Scientist: The target is a bacterial arginine repressor: MGKKKLRHQRIRNLIQSQVISSQHVLLRELTKEGLKISQATLSRDLNELGVVKIRTKNGQYRYVETKESESLTVQTWLEKELLAFLNEYVTVGNLVVLKTSSGNASGVAKSLDEVHWPEVVGTVAGDDTILVITRTKKDAANVMKKIKLIAG

The starting design is an 81-residue minibinder: SLERRFRRRWAESGAANLGRDPRERNPAIRDDPEYRGLLRRKRRAIRGMQRSLDDPAAFDRHQDAFIRATRALTARYKASQ

A model of the two together, with the target as the first chain:
Amino acid sequence: MGKKKLRHQRIRNLIQSQVISSQHVLLRELTKEGLKISQATLSRDLNELGVVKIRTKNGQYRYVETKESESLTVQTWLEKELLAFLNEYVTVGNLVVLKTSSGNASGVAKSLDEVHWPEVVGTVAGDDTILVITRTKKDAANVMKKIKLIAG
Amino acid sequence: SLERRFRRRWAESGAANLGRDPRERNPAIRDDPEYRGLLRRKRRAIRGMQRSLDDPAAFDRHQDAFIRATRALTARYKASQ
Repeated sequence: MGKKKLRHQRIRNLIQSQVISSQHVLLRELTKEGLKISQATLSRDLNELGVVKIRTKNGQYRYVETKESESLTVQTWLEKELLAFLNEYVTVGNLVVLKTSSGNASGVAKSLDEVHWPEVVGTVAGDDTILVITRTKKDAANVMKKIKLIAG
Repeated sequence: SLERRFRRRWAESGAANLGRDPRERNPAIRDDPEYRGLLRRKRRAIRGMQRSLDDPAAFDRHQDAFIRATRALTARYKASQ
């Protein structure tokens, strides 16, 4: 792996594992790992990696890759849809059955597919019902736990 | 943008539900002034979201009002069972 590729991987690892709120903090953390680079080099690296600074729920800032920023957006919108439209939910074996307001199942299911939870193999939506398909009872329980944390 | 696409989908989903909720046909609920007030707030919020697709702050305010009204309607319906 070339020096630039290794440096880029270190930057990805840091921003993924820590809340880094400024380029100065990121440079300091990289120095702790033995990488001595200029702020200009770091700025070019962030641009090449597609790293952006986003505002978190707490009002703090953190660096994320553009893909992660989109993932956080999708998660936020799923949470709003569950709060607004989810009426009932229950597990049946490896299925999670979600009951929604009339006409809202397909929108909620689409958002659930877009969040790409690893437990979810897929979804089927009718007018007011979503079948969330998982591989195992344990995966269904994990999905149920995630939904309960959002919707109560 | 991704955010705007979500706002459009959300506003359209809310509009598709107007008049389709079978709970609005229950006389014990339909004629309740508090339920009808919540339903008016829900409808106003939907219109607000539809008009605010390019104004995220205004959209968020209308979306929050929609969520609050919808949850209150559901809670009131569950209590009537």

Where do they meet?

Colleague: Mainly along a target helix bearing Trp77, Lys80, Ala84 and Phe85, which the binder's first and fourth helices cover. Polar contacts extend to the target's Ser102, Asn104, Ser111, Glu114 and Asp127. Every structure and outcome here is computed, not measured. Each variant is compared with the baseline, the best design so far.

Scientist: In the binder, do glutamine in place of Leu2, tyrosine in place of Phe6, serine in place of Asn17 and glutamine in place of Arg71 reduce affinity?

Colleague: Yes, predicted affinity falls sharply, and no reliable pose emerges. Leu2 and Phe6 pack around the target's Thr73, so added polarity may hurt there. Asn17 and Arg71 supply hydrogen bonds that shorter replacements might miss. No single substitution can be blamed.

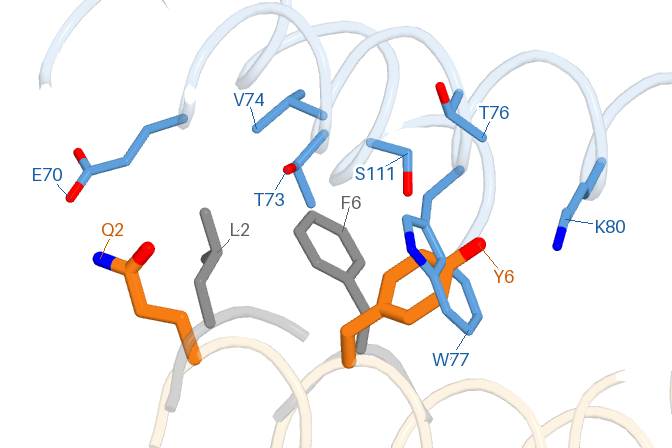
Tyrosine replacing Phe6 and glutamine replacing Leu2, overlaid on the earlier pose near the target's Thr73 and Trp77, with old side chains gray, new ones orange and target residues blue. The close-ups each come from a single predicted structure, whose polar contacts are dashed; the text counts only contacts that most of the models share.

Scientist: Keep, cut or indifferent: glutamate in place of Phe6, phenylalanine in place of Trp10, and arginine in place of both Asn17 and Thr70?

Colleague: Cut; modelled binding worsens. Glu6 loses the target's Thr73 and Val74 and sits near its like-charged Glu114. Arg17 gives up the asparagine's hydrogen bonds. Phe10 retains the tryptophan's partners and Arg70 adds hydrogen bonds, but apparently these don't compensate.

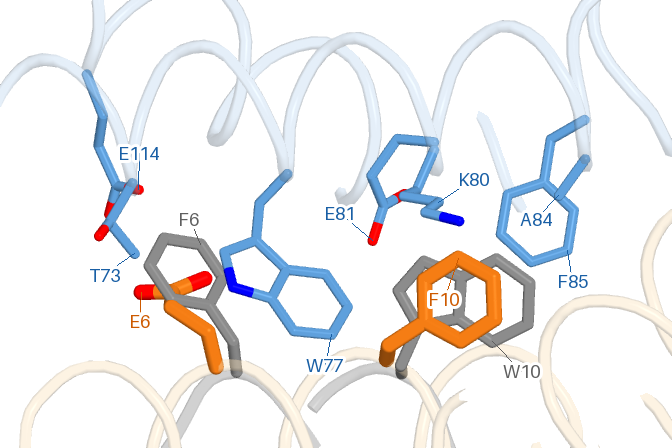
Phenylalanine replacing Trp10 and glutamate replacing Phe6, with the target's Trp77, Phe85 and Glu114.

Scientist: Is the candidate stronger or weaker with lysine in place of Arg20, methionine in place of Phe59, histidine in place of Phe66 and lysine in place of Ile67?

Colleague: Much weaker, by prediction, with no dependable placement. In the baseline, Arg20 pairs with the target's Asp127, while the others pack on its helix. Histidine may suit the nonpolar Ala84 and Phe85 there poorly, and Lys67 would put positive charge beside the target's Lys80.

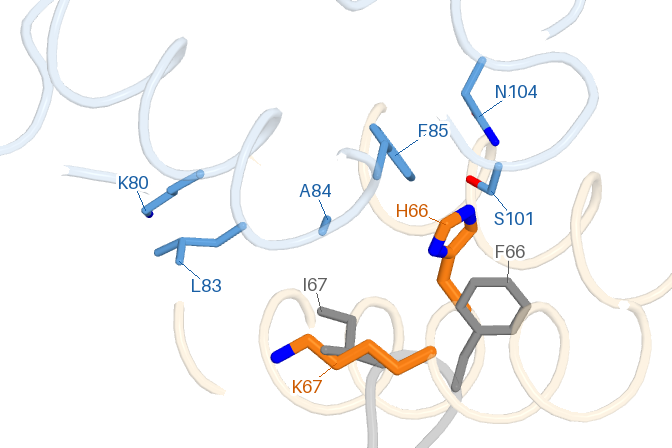
Histidine replacing Phe66 and lysine replacing Ile67, with the target's Lys80, Ala84 and Phe85.

Scientist: Does methionine in place of Arg9 make a better binder?

Colleague: No, a far poorer one is predicted, and its pose is uncertain. Arg9 forms a salt bridge with the target's Glu114 and a hydrogen bond with its Ser111. Methionine offers length without that polar tip, so those bonds probably outweigh any repulsion from the target's nearby Lys110.

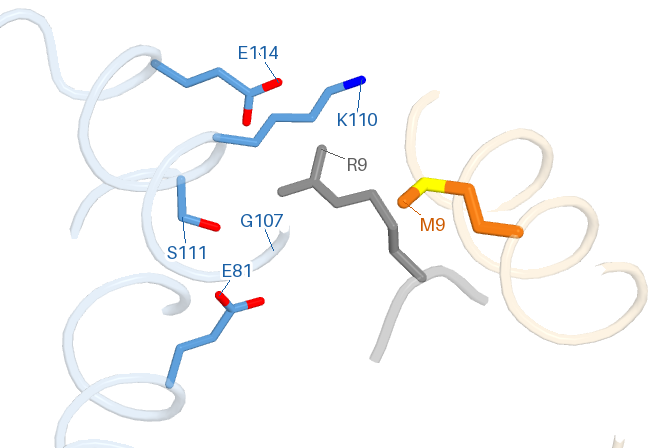
Methionine replacing Arg9, overlaid on the earlier pose beside the target's Lys110, Ser111 and Glu114.

Scientist: Is leucine in place of Phe6, Arg9 and Gln63, with phenylalanine in place of Thr70, tolerated?

Colleague: No, a large loss of affinity is expected, and no convincing complex forms. Arg9's polar bonds are removed again, which may be enough. Leucine also lacks Phe6's ring and cannot make Gln63's hydrogen bond to the target's Lys80.

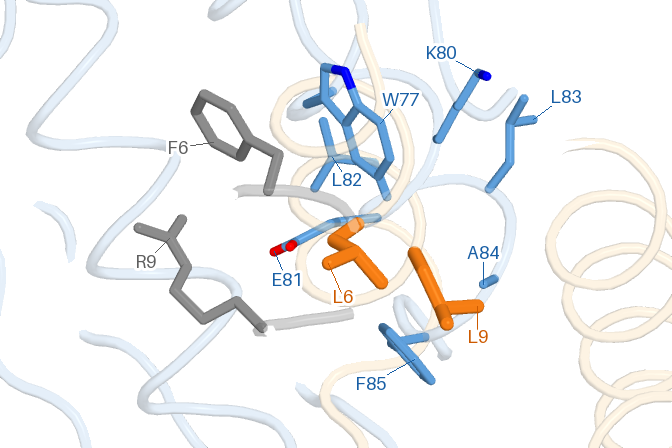
Leucines replacing Phe6 and Arg9, overlaid on the earlier pose with the target's Trp77, Glu81 and Phe85.

Scientist: Does tryptophan in place of Phe66 reduce affinity?

Colleague: Yes, computed affinity decreases. Phenylalanine contacts the target's Ala84 and Phe85, whereas tryptophan keeps only Phe85. Despite new contacts with the target's Ser102 and Gly103, the salt bridge from the binder's Arg20 disappears. The larger ring may disturb the fit.

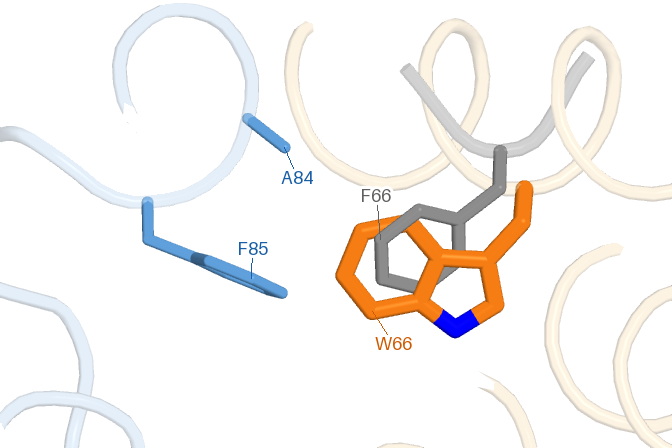
Tryptophan replacing Phe66, beside the target's Ala84 and Phe85.

Scientist: What's your call on methionine in place of Gln63?

Colleague: Cut; predicted binding worsens, and the placement becomes doubtful. Gln63 lies against the target's Trp77 and Lys80 and hydrogen-bonds to the lysine. Methionine could pack similarly, but may be a less comfortable neighbour for that charge.

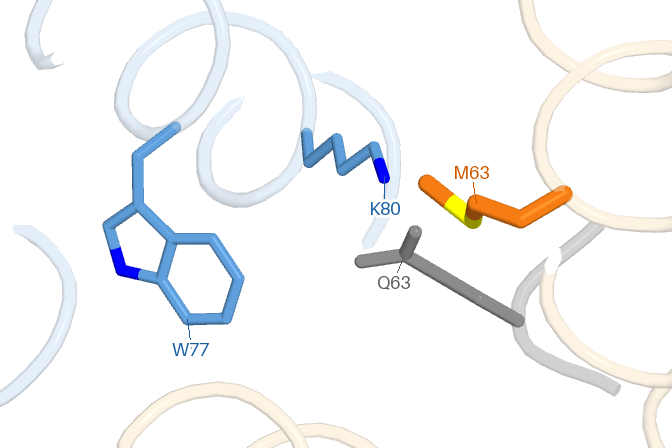
Methionine replacing Gln63, beside the target's Trp77 and Lys80.

Scientist: Stronger or weaker with phenylalanine in place of Trp10 and leucine in place of Pro22, Arg23 and Gln63?

Colleague: Far weaker in the model, without a trustworthy pose. Position 63 again loses its amide, and the ring at position 10 shrinks. Pro22 and Arg23 only graze the target, though replacing them could reshape the binder's loop. These effects can't be separated.

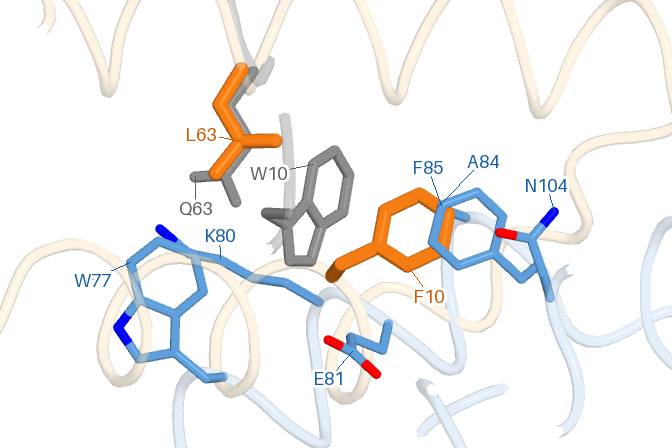
Phenylalanine replacing Trp10 and leucine replacing Gln63, overlaid on the earlier pose with the target's Trp77, Lys80 and Phe85.

Scientist: Does proline in place of Arg71 beat the baseline?

Colleague: No, it is predicted to bind less well. Arg71 packs against the target's Leu83 and hydrogen-bonds to its backbone. Proline makes no lasting contact, and the binder's Phe66 and Lys78 lose contacts too. Lacking a backbone NH, proline may also distort the fourth helix.

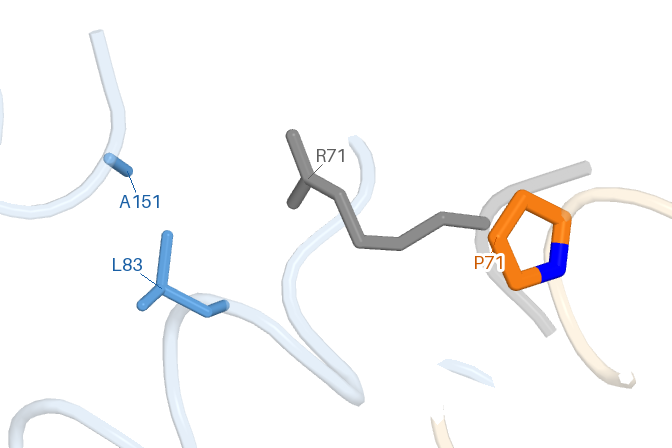
Proline replacing Arg71, with the target's Leu83 and Ala151.

Scientist: Is leucine in place of Ala11 tolerated?

Colleague: Yes, and predicted affinity even improves, making this the new baseline. Neither side chain stays in contact with the target, but the binder's Asp60 gains a salt bridge to the target's Lys80. Leucine might steady the binder's own packing; the contacts don't establish a cause.

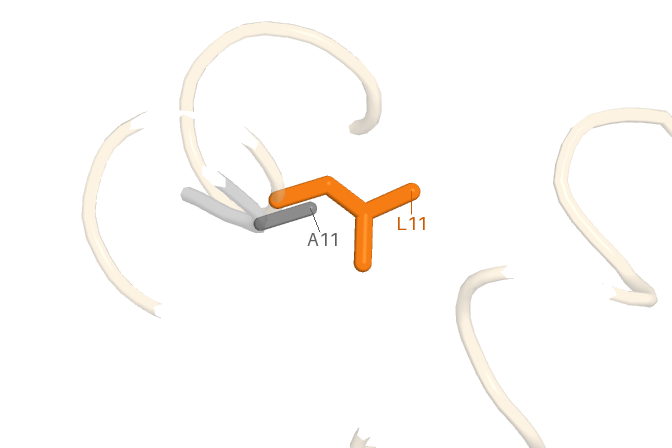
Leucine replacing Ala11, with no target residue close enough to draw.

Scientist: Does threonine in place of Trp10 reduce affinity?

Colleague: Yes, steeply, according to the prediction, and the pose can't be trusted. Trp10 spans the target's Trp77, Lys80, Glu81, Ala84 and Phe85. Small, polar threonine would probably leave much of that central surface uncovered.

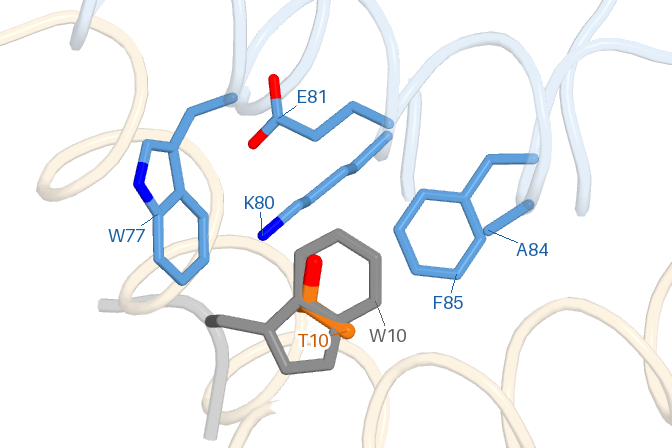
Threonine replacing Trp10, overlaid on the earlier pose with the target's Trp77, Lys80, Glu81, Ala84 and Phe85.

Scientist: Keep, cut or indifferent on isoleucine in place of Gly14?

Colleague: Keep; modelled binding improves, and it joins Leu11 in the baseline. Glycine makes no steady contact, while isoleucine just brushes the target's Phe85. The binder's Ser13 now packs on that ring too, and its backbone hydrogen-bonds to the target's Asn104. Replacing flexible glycine may firm up the helix while adding nonpolar surface.

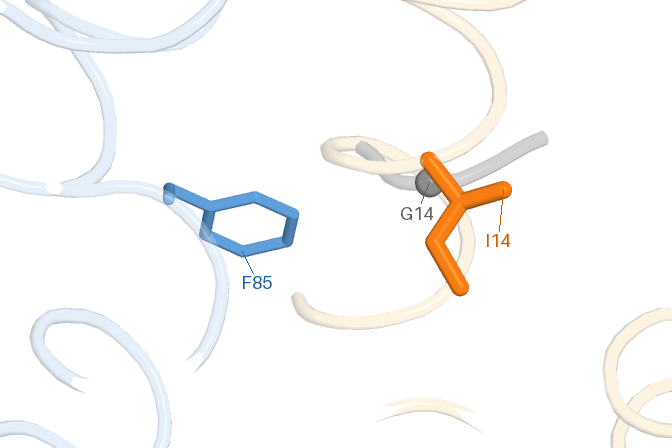
Isoleucine replacing Gly14, beside the target's Phe85.

Scientist: Stronger or weaker with phenylalanine in place of Trp10, glutamate in place of Asn26, histidine in place of Ala28 and valine in place of Thr70?

Colleague: Stronger, the prediction suggests, so all four enter the baseline. Phe10 keeps the tryptophan's partners, Glu26 and His28 stay off the interface, and Val70 only skims the target's Ala84. The binder's Ile14 settles onto the target's Phe85 and its Ile67 onto Ala84. The target's Lys80 gains a salt bridge from the binder's Asp64 but loses Gln63's hydrogen bond. Credit belongs to the set, especially since Phe10 also appears in poorer variants.

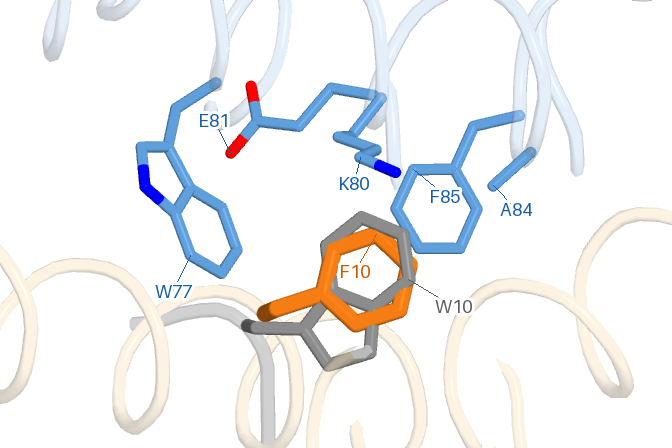
Phenylalanine replacing Trp10, with the target's Trp77, Lys80, Glu81, Ala84 and Phe85.

Scientist: Is the binder better with serine in place of Glu3 and Phe6, phenylalanine in place of Ile67 and tyrosine in place of Lys78?

Colleague: No, it is predicted to be far poorer, with no credible pose. Glu3 hydrogen-bonds to the target's Thr73 and Trp77, and Phe6 covers those residues and Val74. Serines are probably too small for either job, though the other substitutions may contribute.

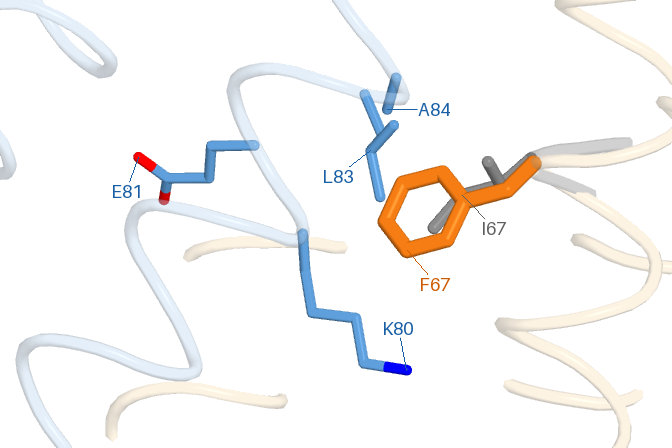
Phenylalanine replacing Ile67, overlaid on the earlier pose with the target's Lys80, Leu83 and Ala84.

Scientist: Are aspartate in place of Glu3, histidine in place of Phe6, glutamine in place of Arg20 and glutamate in place of Phe66 tolerated?

Colleague: No, computed affinity drops heavily. Asp3 and His6 still reach the target's Trp77 but lose its Thr73. Gln20 gives up the target's Ser102 and the Asp127 salt bridge, and Glu66 loses the target's Phe85. The interface thins in several places, which probably adds up.

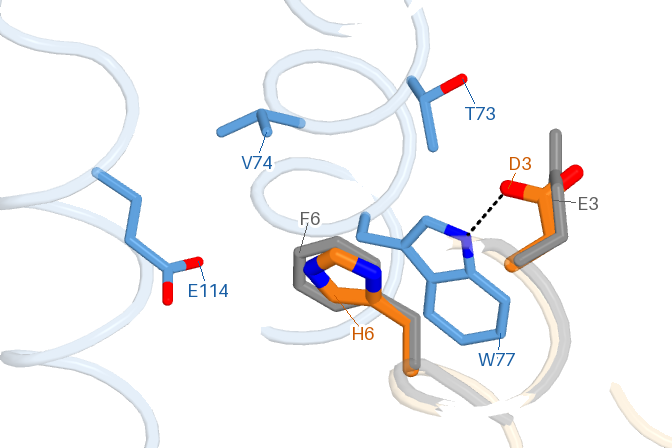
Histidine replacing Phe6 and aspartate replacing Glu3, with the target's Thr73, Val74 and Trp77.

Scientist: Does alanine in place of Arg7 reduce affinity?

Colleague: Yes, predicted affinity plunges, and the pose becomes unreliable. Arg7 packs on the target's Trp77. Arginine's long chain and flat, charged tip suit an aromatic ring, so alanine probably leaves that tryptophan less well enclosed.

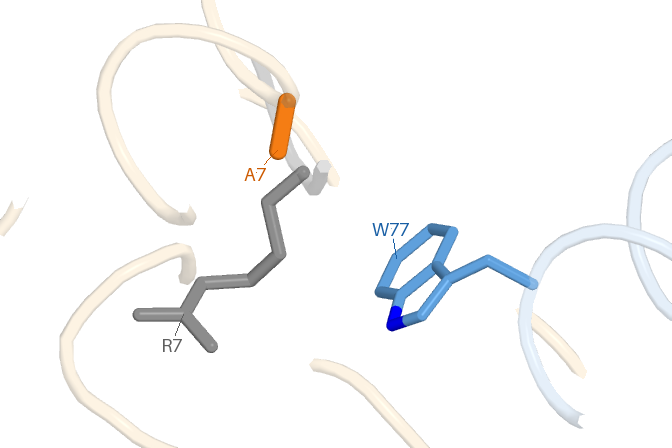
Alanine replacing Arg7, overlaid on the earlier pose beside the target's Trp77.

Scientist: Your call on serine in place of Glu3 and Phe6, alanine in place of Gln63 and phenylalanine in place of Ile67?

Colleague: Cut; modelled binding worsens. The binder shifts, and neither serine holds the target's Thr73 or Trp77. Ala63 keeps Trp77 but loses Lys80, while Phe67 spreads onto the target's Trp77 and Glu81 and leaves its Leu83. That ring may fill space vacated by the glutamine, apparently without repaying the losses.

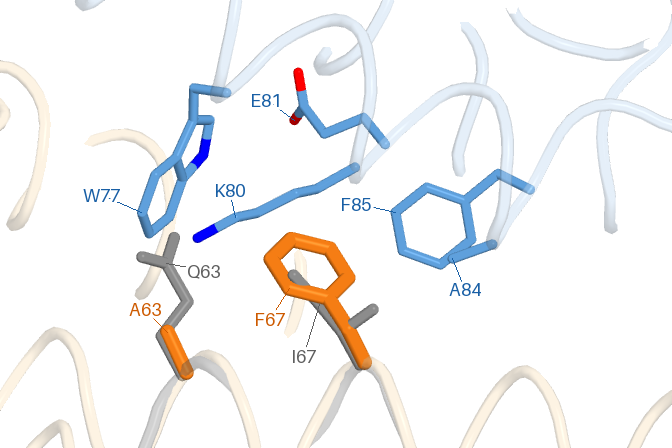
Phenylalanine replacing Ile67 and alanine replacing Gln63, with the old binder overlaid on the new pose near the target's Trp77, Lys80 and Ala84.

Scientist: Stronger or weaker with glutamate in place of Asp64?

Colleague: Neither; predicted binding is about equal, so Asp64 stays. The longer acid loses the salt bridge to the target's Lys80, while the binder's Gln63 regains its hydrogen bond to that lysine. One may offset the other.

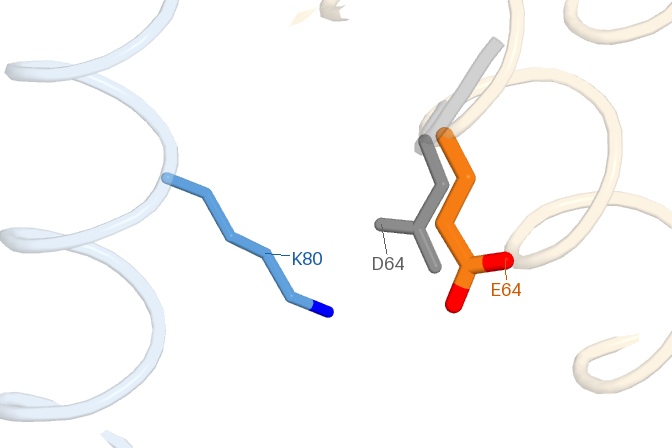
Glutamate replacing Asp64, with the target's Lys80.

Scientist: Which design comes out best overall?

Colleague: The one combining Phe10, Leu11, Ile14, Glu26, His28 and Val70. It is predicted to bind far better than the start, with a confidently modelled interface: SLERRFRRRFLESIAANLGRDPREREPHIRDDPEYRGLLRRKRRAIRGMQRSLDDPAAFDRHQDAFIRAVRALTARYKASQ

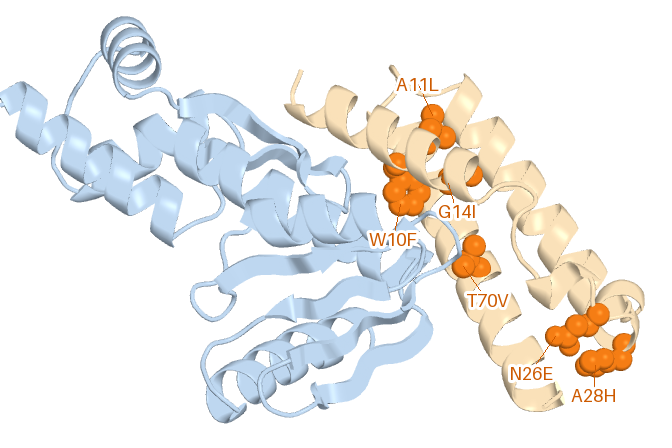
The final complex, with the target pale blue, the binder pale orange and side chains that differ from the start as orange spheres.

Scientist: So what does this target want from a binder?

Colleague: The predictions favor close cover of its helix from Thr73 to Phe85. On the binder, that means an aromatic ring at position 10, phenylalanine rather than tryptophan at 66, arginine at 7 against the target's Trp77, and isoleucine at 14 beside its Phe85. Leucine at 11 seems to help indirectly. Glu3, Phe6 and Ile67 also look worth keeping, though they change only in combinations.

Around that core, the predictions favor polar partners: binder Arg9 for the target's Ser111 and Glu114, Arg71 for its Leu83 backbone, and Gln63 with nearby acids for its Lys80. Arg20 probably helps at the target's Asp127. They disfavor small or polar replacements for the core rings, nonpolar replacements for Arg9 or Gln63, trimming Arg7, and proline at 71.